The target is a lipocalin-like domain-containing protein from Flavobacterium circumlabens, and the binder is a nanobody.

Target sequence (possibly a single domain of the protein): MDTSKENPLNGKWNWVSSTGGFIGSTLTPASEKKTMTIEISNSTIKKYENGNLLSENTFSIKNQNSIYGDNKKMIVIENMPSQSFEIKDNKLYLNDECHDCYQSEYIRIK

Starting nanobody: QVQLQESGGGLVQAGGSLRLSCAVSGITVSLNAMYWYRQAPGKQRELVAIIHYDGRPEYADSAKGRFTISRDNTKNTVYLQMDNLKPEDTAVYYCNAQMNNDDYWGQGTQVTVSS

Here is the predicted structure of the unmutated complex.
Amino acid sequence: MDTSKENPLNGKWNWVSSTGGFIGSTLTPASEKKTMTIEISNSTIKKYENGNLLSENTFSIKNQNSIYGDNKKMIVIENMPSQSFEIKDNKLYLNDECHDCYQSEYIRIK
Amino acid sequence: QVQLQESGGGLVQAGGSLRLSCAVSGITVSLNAMYWYRQAPGKQRELVAIIHYDGRPEYADSAKGRFTISRDNTKNTVYLQMDNLKPEDTAVYYCNAQMNNDDYWGQGTQVTVSS
């Protein structure tokens, strides 16, 4: 059975903002003068910056303890830091697993 | 497995400069936030600078305008360039990395700034 219809991460996601850092900044496409898009298809995640492919990785989803709480759903890529995530309606929240790092919001597009 | 090794500390006159290095193994510096902390005797350890995985630096107020964090991804090494040093900068400086709930520290390198 193709599980792509059952994976809520599948789709294209535009970067809306990132909040955090040491000084508590909010970063946006306007402030950074760039766009970012994530495309997720089954177990593949592609990241784009200004329309250019930056990375393409195979990932898995695991429930793990996070610096943000126990038993969080995580995007795990071999040999890379994990990101915890939540999906609410048409928004995807991705959280870096490091202190004084960023929590990012994406919005689903088509 | 993960190892961070600082070097480049030493004795310097006020107004002088030092460049600290942190050689990293087991973690890829271009995929992680990397940190410099310092601790003076009798004081709490404090953050000095961060270089985020996208290369964006951030500085504590005490370091702004005088210190520059950078990295060399081919050598997997993080740097802290310290200019216009003051006696108040005297401390042990530590390199730090954080990945997946784990916290990794180097042994520290002593920086001593004399008047």

The site is made mostly of loops, including the target's Gly21 to Leu27, Asn65 to Ile67, Asn79 to Pro81 and Glu97 to Cys101, with Glu32 on a helix and Tyr102 on a strand. Numbering runs sequentially along each chain and follows no antibody scheme. Every structure and every effect on binding here comes from computation, not experiment.

Each round edits the running best, initially the starting nanobody, which the model cannot place on the target with confidence. Edited residues always belong to the binder.

## Round 1: Asn100Val

Asn100Val replaces a polar CDR3 amide, which has no known partner, with a branched hydrocarbon. The model says this weakens the interface. The variant has no reliable placement either, so contacts cannot explain the drop.

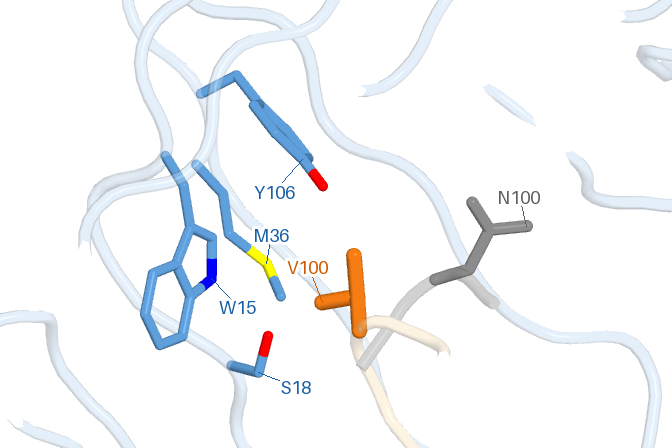
Asn100Val near target Trp15, Ser18, Met36 and Tyr106, with the old binder overlaid on the new pose, the old side chain gray, the new one orange and target residues blue. Each close-up shows one of several predicted models, with close polar atoms joined by dashes; the text goes by what most predictions agree on, which may be fewer bonds.

## Round 2: His52Arg

His52Arg puts a long, positive side chain in CDR2, where the histidine's contacts are unknown. This variant is predicted to bind worse. Its position on the target remains uncertain, and histidine stays.

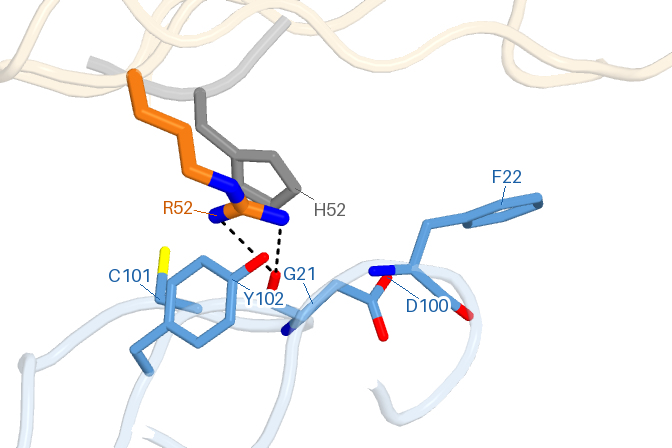
His52Arg with target Phe22, Asp100, Cys101 and Tyr102.

## Round 3: Met99Arg

Met99Arg trades a hydrophobic CDR3 residue, also without an assigned partner, for a charged one. The computed verdict is detrimental. No dependable complex emerges to show why, and the edit is dropped.

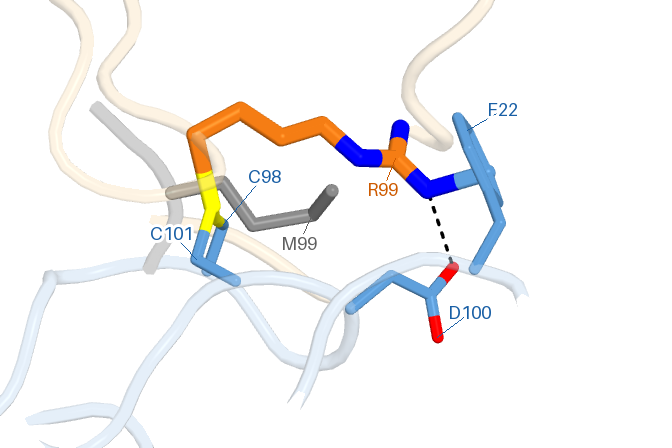
Met99Arg near target Phe22, Cys98, Asp100 and Cys101, with the old binder overlaid on the new pose.

## Round 4: Asn101Leu

Asn101Leu makes another CDR3 position hydrophobic, again with no trustworthy picture of what the asparagine touches. According to the model, binding decreases. The docking stays unresolved and offers no explanation.

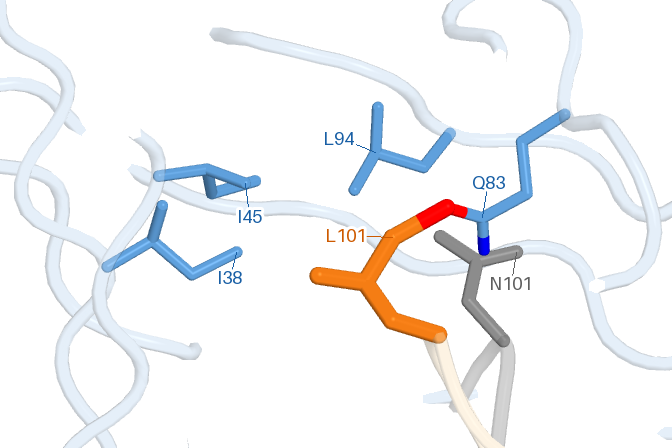
Asn101Leu near target Ile38, Ile45, Gln83 and Leu94, with the old binder overlaid on the new pose.

## Round 5: Asn100Ser

Asn100Ser shortens the still unplaced asparagine while keeping it polar. The model predicts a weaker interface, once more without a credible pose. Polarity alone does not seem to substitute for asparagine, and the starting nanobody remains the running best.

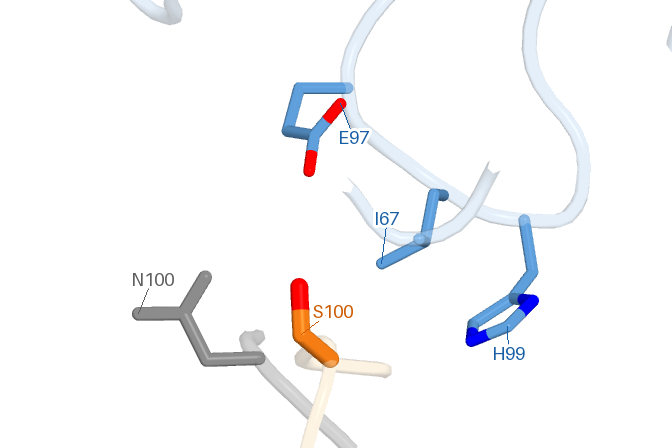
Asn100Ser near target Ile67, Glu97 and His99, with the old binder overlaid on the new pose.

## Round 6: Leu31Phe

Leu31Phe swaps a CDR1 leucine with no established contacts for an aromatic ring. The variant is predicted to bind better and becomes the running best.

The model now settles on a pose, with binder Phe31 against the target's Met80. Methionine's flexible, polarizable side chain is a good partner for a ring, and this contact may help anchor the nanobody in one orientation.

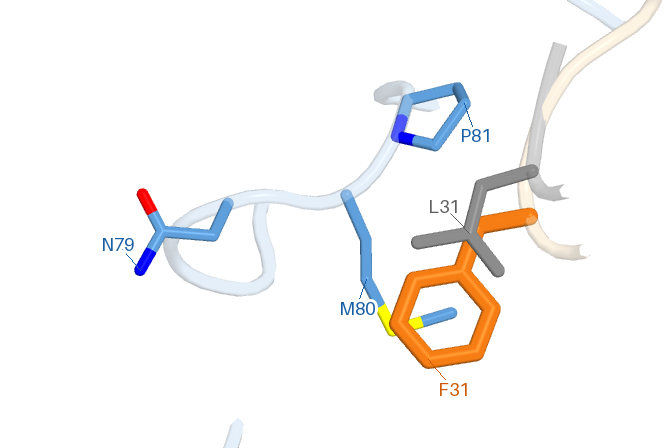
Leu31Phe with target Asn79, Met80 and Pro81.

## Round 7: Arg56Ser

Arg56Ser shortens a CDR2 arginine that lies against the target's Leu27 and forms a salt bridge with its Glu32. The computed verdict is strongly detrimental, and the pose becomes unreliable. Arginine offers both a hydrocarbon stem and a charged tip, and serine is probably too short to replace either.

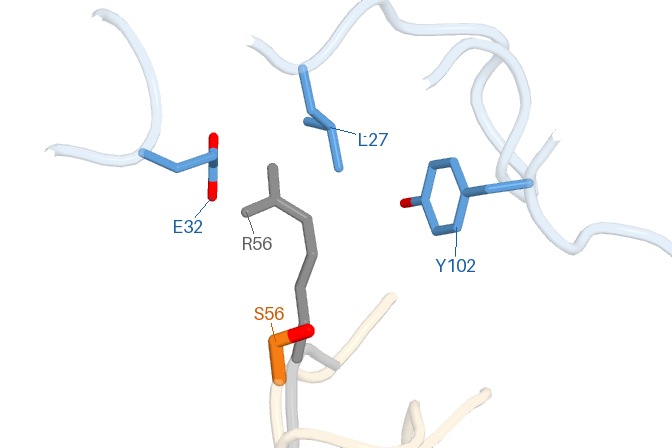
Arg56Ser with target Leu27, Glu32 and Tyr102, with the variant overlaid on the earlier pose.

## Round 8: Tyr53Phe + Gln98Glu

Tyr53Phe + Gln98Glu removes a hydroxyl in CDR2 and adds a negative charge in CDR3. Binder Tyr53 only grazes the target's Asp96, while binder Gln98 rests on the target's His99 and hydrogen bonds to its backbone.

According to the model, binding decreases sharply, and no clear pose survives. Glutamate cannot donate a hydrogen bond as glutamine can, and it may be repelled by the target's acidic Glu97 and Asp100. The two edits cannot be separated, however.

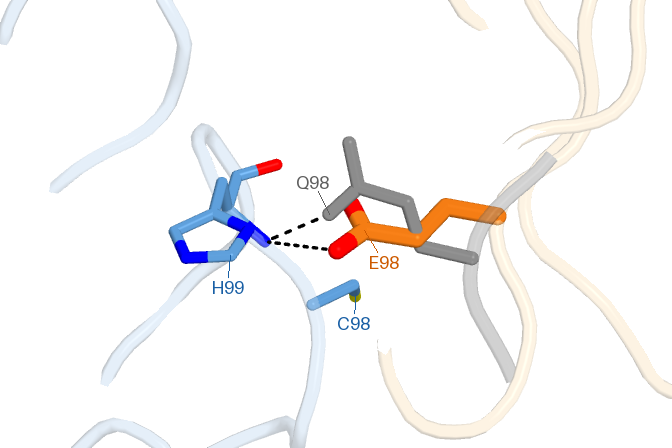
Gln98Glu with target Cys98 and His99.

## Round 9: Tyr35Ala

Tyr35Ala cuts back a CDR1 tyrosine that hydrogen bonds to the backbone of the target's His99. The model says the interface is greatly weakened, and it can no longer place the binder. Alanine removes both the hydroxyl and the ring that positions it, probably leaving a gap beside this target loop.

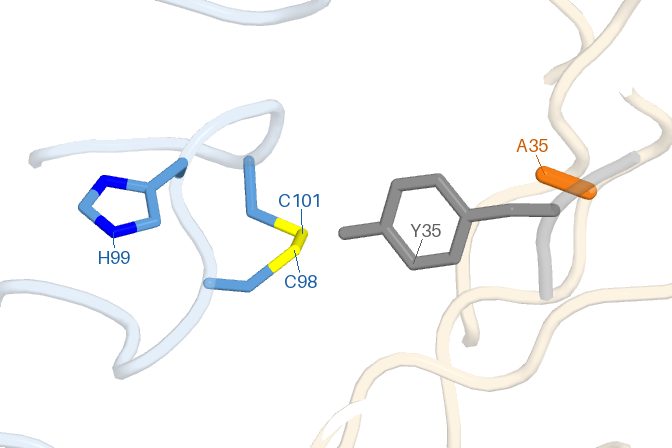
Tyr35Ala with target Cys98, His99 and Cys101.

## Round 10: Tyr53Trp + Tyr59Ser

Tyr53Trp + Tyr59Ser enlarges one CDR2 tyrosine and shrinks another. They merely brush the target's Asp96 and Phe22, respectively. The variant is predicted to bind far worse and loses its defined pose. Such light contacts do not explain so large a drop. Either edit might disturb the shape of CDR2, and neither is kept.

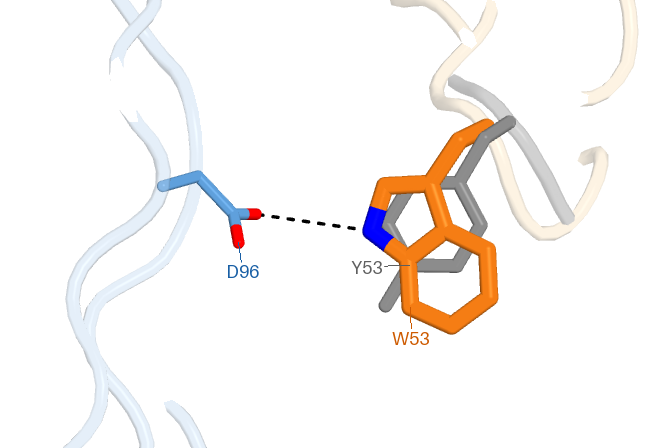
Tyr53Trp with target Asp96.

## Round 11: Glu58Met

Glu58Met replaces a CDR2 glutamate that sits against the target's Gly21 and Phe22 and hydrogen bonds to the backbone of its Phe22 and Ile23. The computed effect is very harmful, leaving the placement in doubt. A carboxylate is well suited to accepting bonds from a loop's exposed backbone NH groups. Methionine has similar reach but probably leaves those groups unsatisfied.

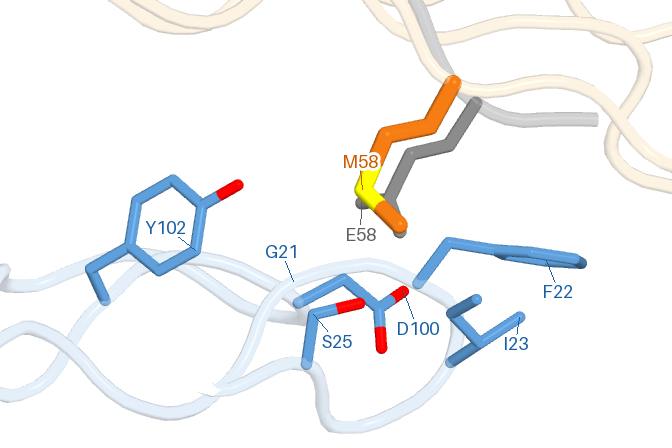
Glu58Met with target Gly21, Phe22, Ile23 and Tyr102.

## Round 12: Asn100Arg

Asn100Arg changes an asparagine that now hydrogen bonds to both the backbone and side chain of the target's Ser82. According to the model, binding falls steeply, and the pose is lost. Arginine may be too long for this spot. With valine and serine also unfavorable earlier, asparagine's particular shape may suit the site or CDR3 itself.

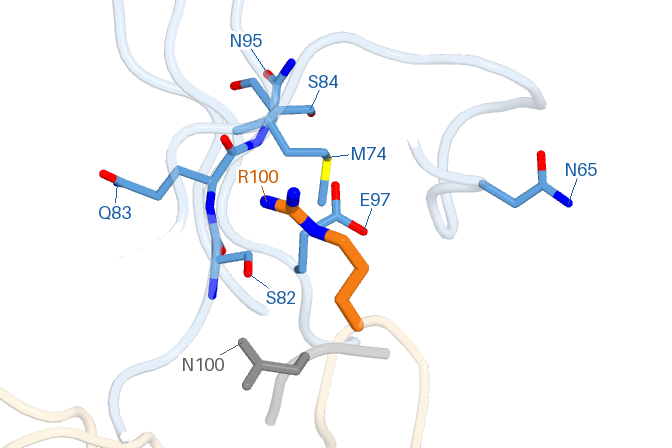
Asn100Arg with target Ser82, Gln83 and Ser84, with the variant overlaid on the earlier pose.

## Round 13: Gln98Tyr

Gln98Tyr puts a ring in place of the glutamine that contacts the target's His99 and bonds to its backbone. The model says this strengthens the interface, and the edit joins Phe31 in the running best.

Binder Tyr98 gives up that hydrogen bond but spans the target's Ile67, Glu97, Cys98 and His99. The binder's Ala33, Tyr35 and His52 also gain packing against the target's Cys98, His99 and Cys101, respectively. In exchange, binder Met99 leaves the target's Asn79 and Pro81, and binder Asn100 loses its bond to the backbone of the target's Ser82. The broader fit around the target's His99 loop apparently outweighs these losses.

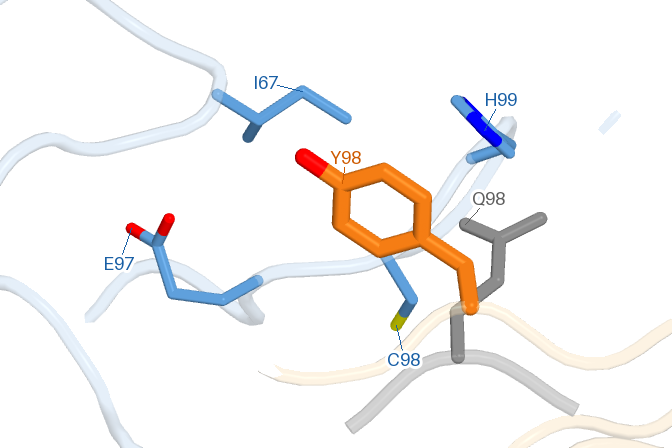
Gln98Tyr with target Ile67, Glu97, Cys98 and His99.

## Round 14: Tyr98Ser

Tyr98Ser keeps a hydroxyl but removes the ring lying across the target's Ile67, Glu97, Cys98 and His99. The variant is predicted to bind worse, so tyrosine stays.

Serine loses the target's Ile67 and hardly reaches the others, and binder Asp103 loses a hydrogen bond to the target's His99. Some contacts appear elsewhere, including binder Met99 with the target's Pro81 and the restored backbone bond from binder Asn100, but they seem unable to make up for the ring.

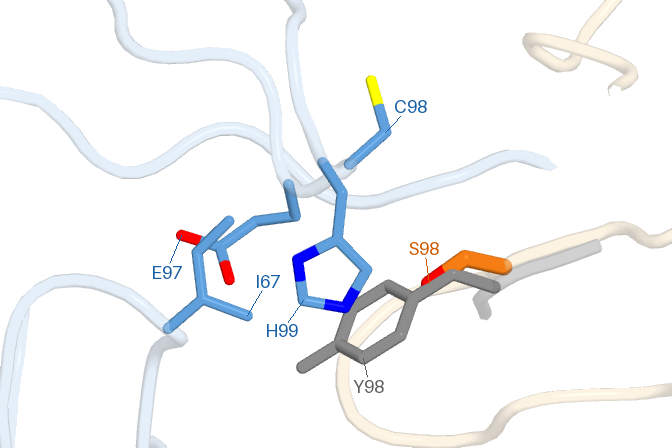
Tyr98Ser with target Ile67, Glu97, Cys98 and His99.

## Round 15: Tyr98Trp

Tyr98Trp offers a larger ring to the same patch around the target's Ile67 and His99. The computed verdict is severely detrimental.

Tryptophan still meets the target's Ile67, Cys98 and His99, but not its Glu97, and the bond from binder Asp103 to the target's His99 again disappears. These changes only partly explain the large drop. The position seems to need tyrosine's shape, with glutamine and serine covering too little and tryptophan fitting awkwardly.

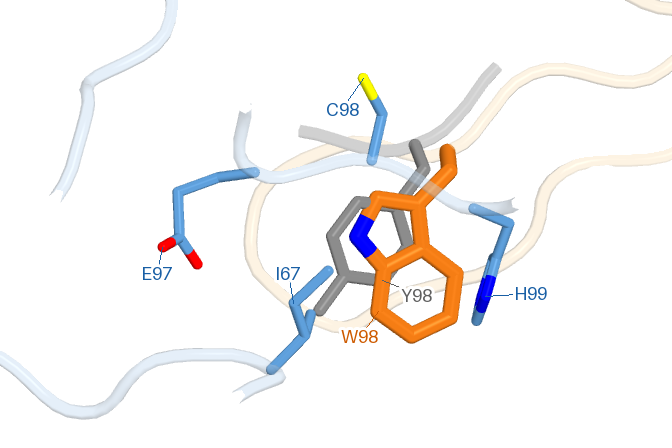
Tyr98Trp with target Ile67, Glu97, Cys98 and His99.

## Round 16: Asn101Tyr + Asp103Phe

Asn101Tyr + Asp103Phe makes two polar CDR3 residues aromatic. Binder Asn101 hydrogen bonds to the backbone of the target's Asn65, and binder Asp103 to the target's His99. According to the model, binding decreases greatly, with no convincing pose left. Bulky rings probably cannot reproduce these short polar links, though each edit's share is unknown.

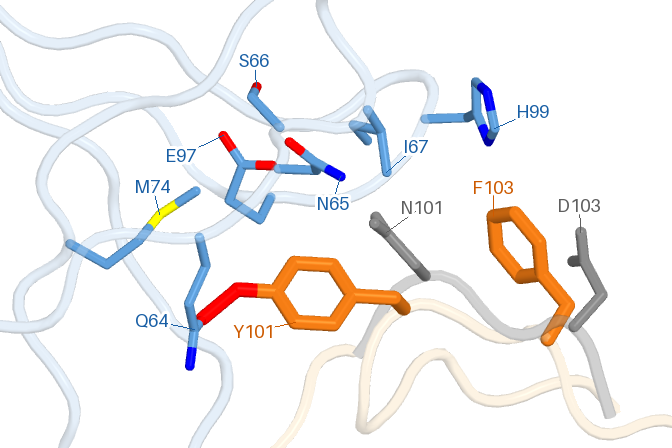
Asn101Tyr + Asp103Phe with target Asn65, Ile67, Glu97 and His99.

## Round 17: Tyr53Leu

Tyr53Leu replaces the CDR2 ring that skims the target's Asp96 with an aliphatic side chain. The model says the interface weakens, and the edit is set aside.

Leucine finds no stable partner. Binder Ala60 and Asp103 gain packing with the target's Phe22 and His99, but binder Phe31 and Asn32 lose the target's Met80 and Pro81. The cost may therefore be indirect, through a shift in how CDR1 sits.

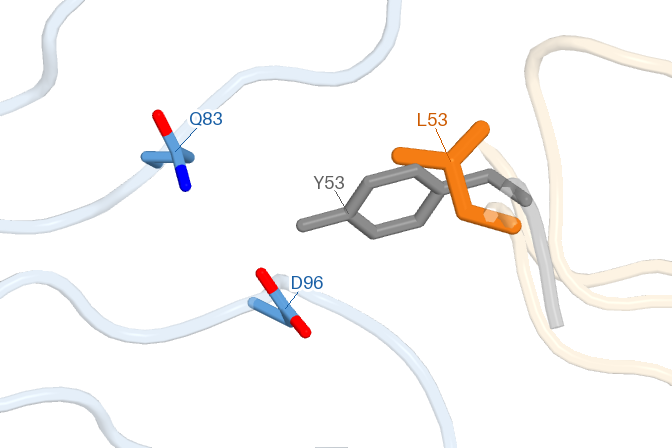
Tyr53Leu with target Gln83 and Asp96.

## Round 18: His52Tyr

His52Tyr lengthens a CDR2 ring that rests against the target's Cys101 and Tyr102. The variant is predicted to bind better and becomes the running best.

Binder Tyr52 keeps both contacts and adds hydrogen bonds to the backbone of the target's Phe22 and Asp100. Binder Glu58 exchanges its packing against the target's Gly21 and Phe22 for contact with Ile23 and a hydrogen bond to Tyr102, while binder Ala60 meets the target's Phe22. A rigid ring tipped with a hydroxyl seems able to bridge two target loops, which the shorter histidine does not do and a flexible arginine may do poorly.

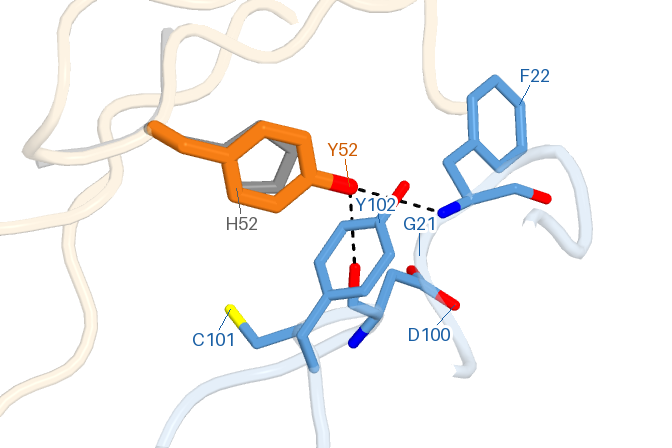
His52Tyr with target Gly21, Phe22, Asp100, Cys101 and Tyr102.

## Round 19: Tyr53His + Met99Phe

Tyr53His + Met99Phe changes a tyrosine in faint contact with the target's Asp96 and a methionine that now has no consistent partner. The computed verdict is beneficial, and both edits are carried forward.

Binder His53 makes no lasting contact, whereas binder Phe99 settles against the target's Asn79, Met80 and Pro81, and binder Asp103 gains packing with the target's His99. Methionine and proline offer a ring good nonpolar surfaces, so Phe99 is a plausible contributor, but neither edit is tested alone.

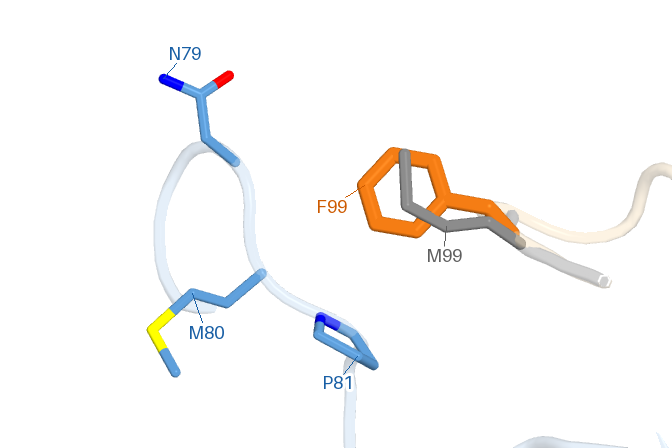
Met99Phe with target Asn79, Met80 and Pro81.

## What the predictions favor

The best design overall carries Leu31Phe + His52Tyr + Tyr53His + Gln98Tyr + Met99Phe. It has a confidently modelled interface and is predicted to bind far better than the start.

Final nanobody: QVQLQESGGGLVQAGGSLRLSCAVSGITVSFNAMYWYRQAPGKQRELVAIIYHDGRPEYADSAKGRFTISRDNTKNTVYLQMDNLKPEDTAVYYCNAYFNNDDYWGQGTQVTVSS

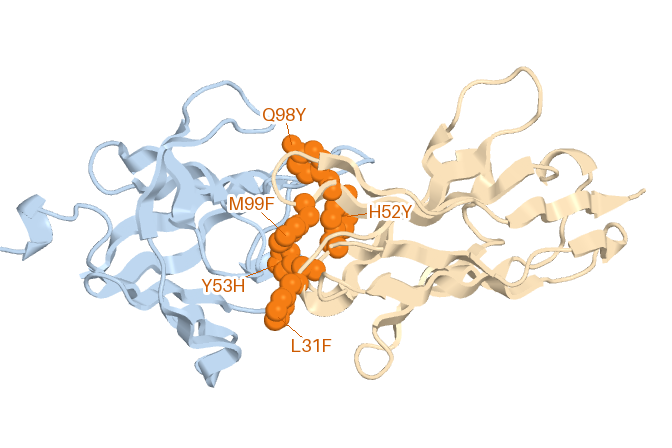
The whole final complex, with the target pale blue, the binder pale orange and side chains that differ from the start shown as orange spheres.

The predictions favor well-fitted aromatic rings against this target's loops. Binder Phe31 and Phe99, together with Asn32, cover the target's Asn79 to Pro81 stretch. Binder Tyr98 lies across the target's Ile67 and Glu97 to His99, while binder Tyr52 links the backbone of the target's Phe22 and Asp100. The binder's Leu47, Ile50 and Ala60 provide a nonpolar surface for the target's Phe22.

Around this packing, the model favors precisely placed polar groups, often directed at the target's backbone. The binder's Tyr35 reaches that of His99, its Glu58 that of Phe22 and Ile23, and its Asn101 that of Asn65. Binder Asp103 bonds to the target's His99, and binder Asp54 pairs with the target's Lys34. Binder Arg56 lies along the target's Leu27 and, in the final complex, bonds to its Tyr102 instead of Glu32.

The predictions argue against shrinking binder Tyr35 or Arg56, making Glu58 nonpolar, or replacing Tyr98 with either serine or tryptophan. Arginine fares poorly at binder positions 52, 99 and 100, as does the pair of rings at 101 and 103. Even residues with little final contact, such as those at binder positions 53 and 100, call for care. What this target appears to want is rings of the right size, with the surrounding hydrogen bonds kept in place.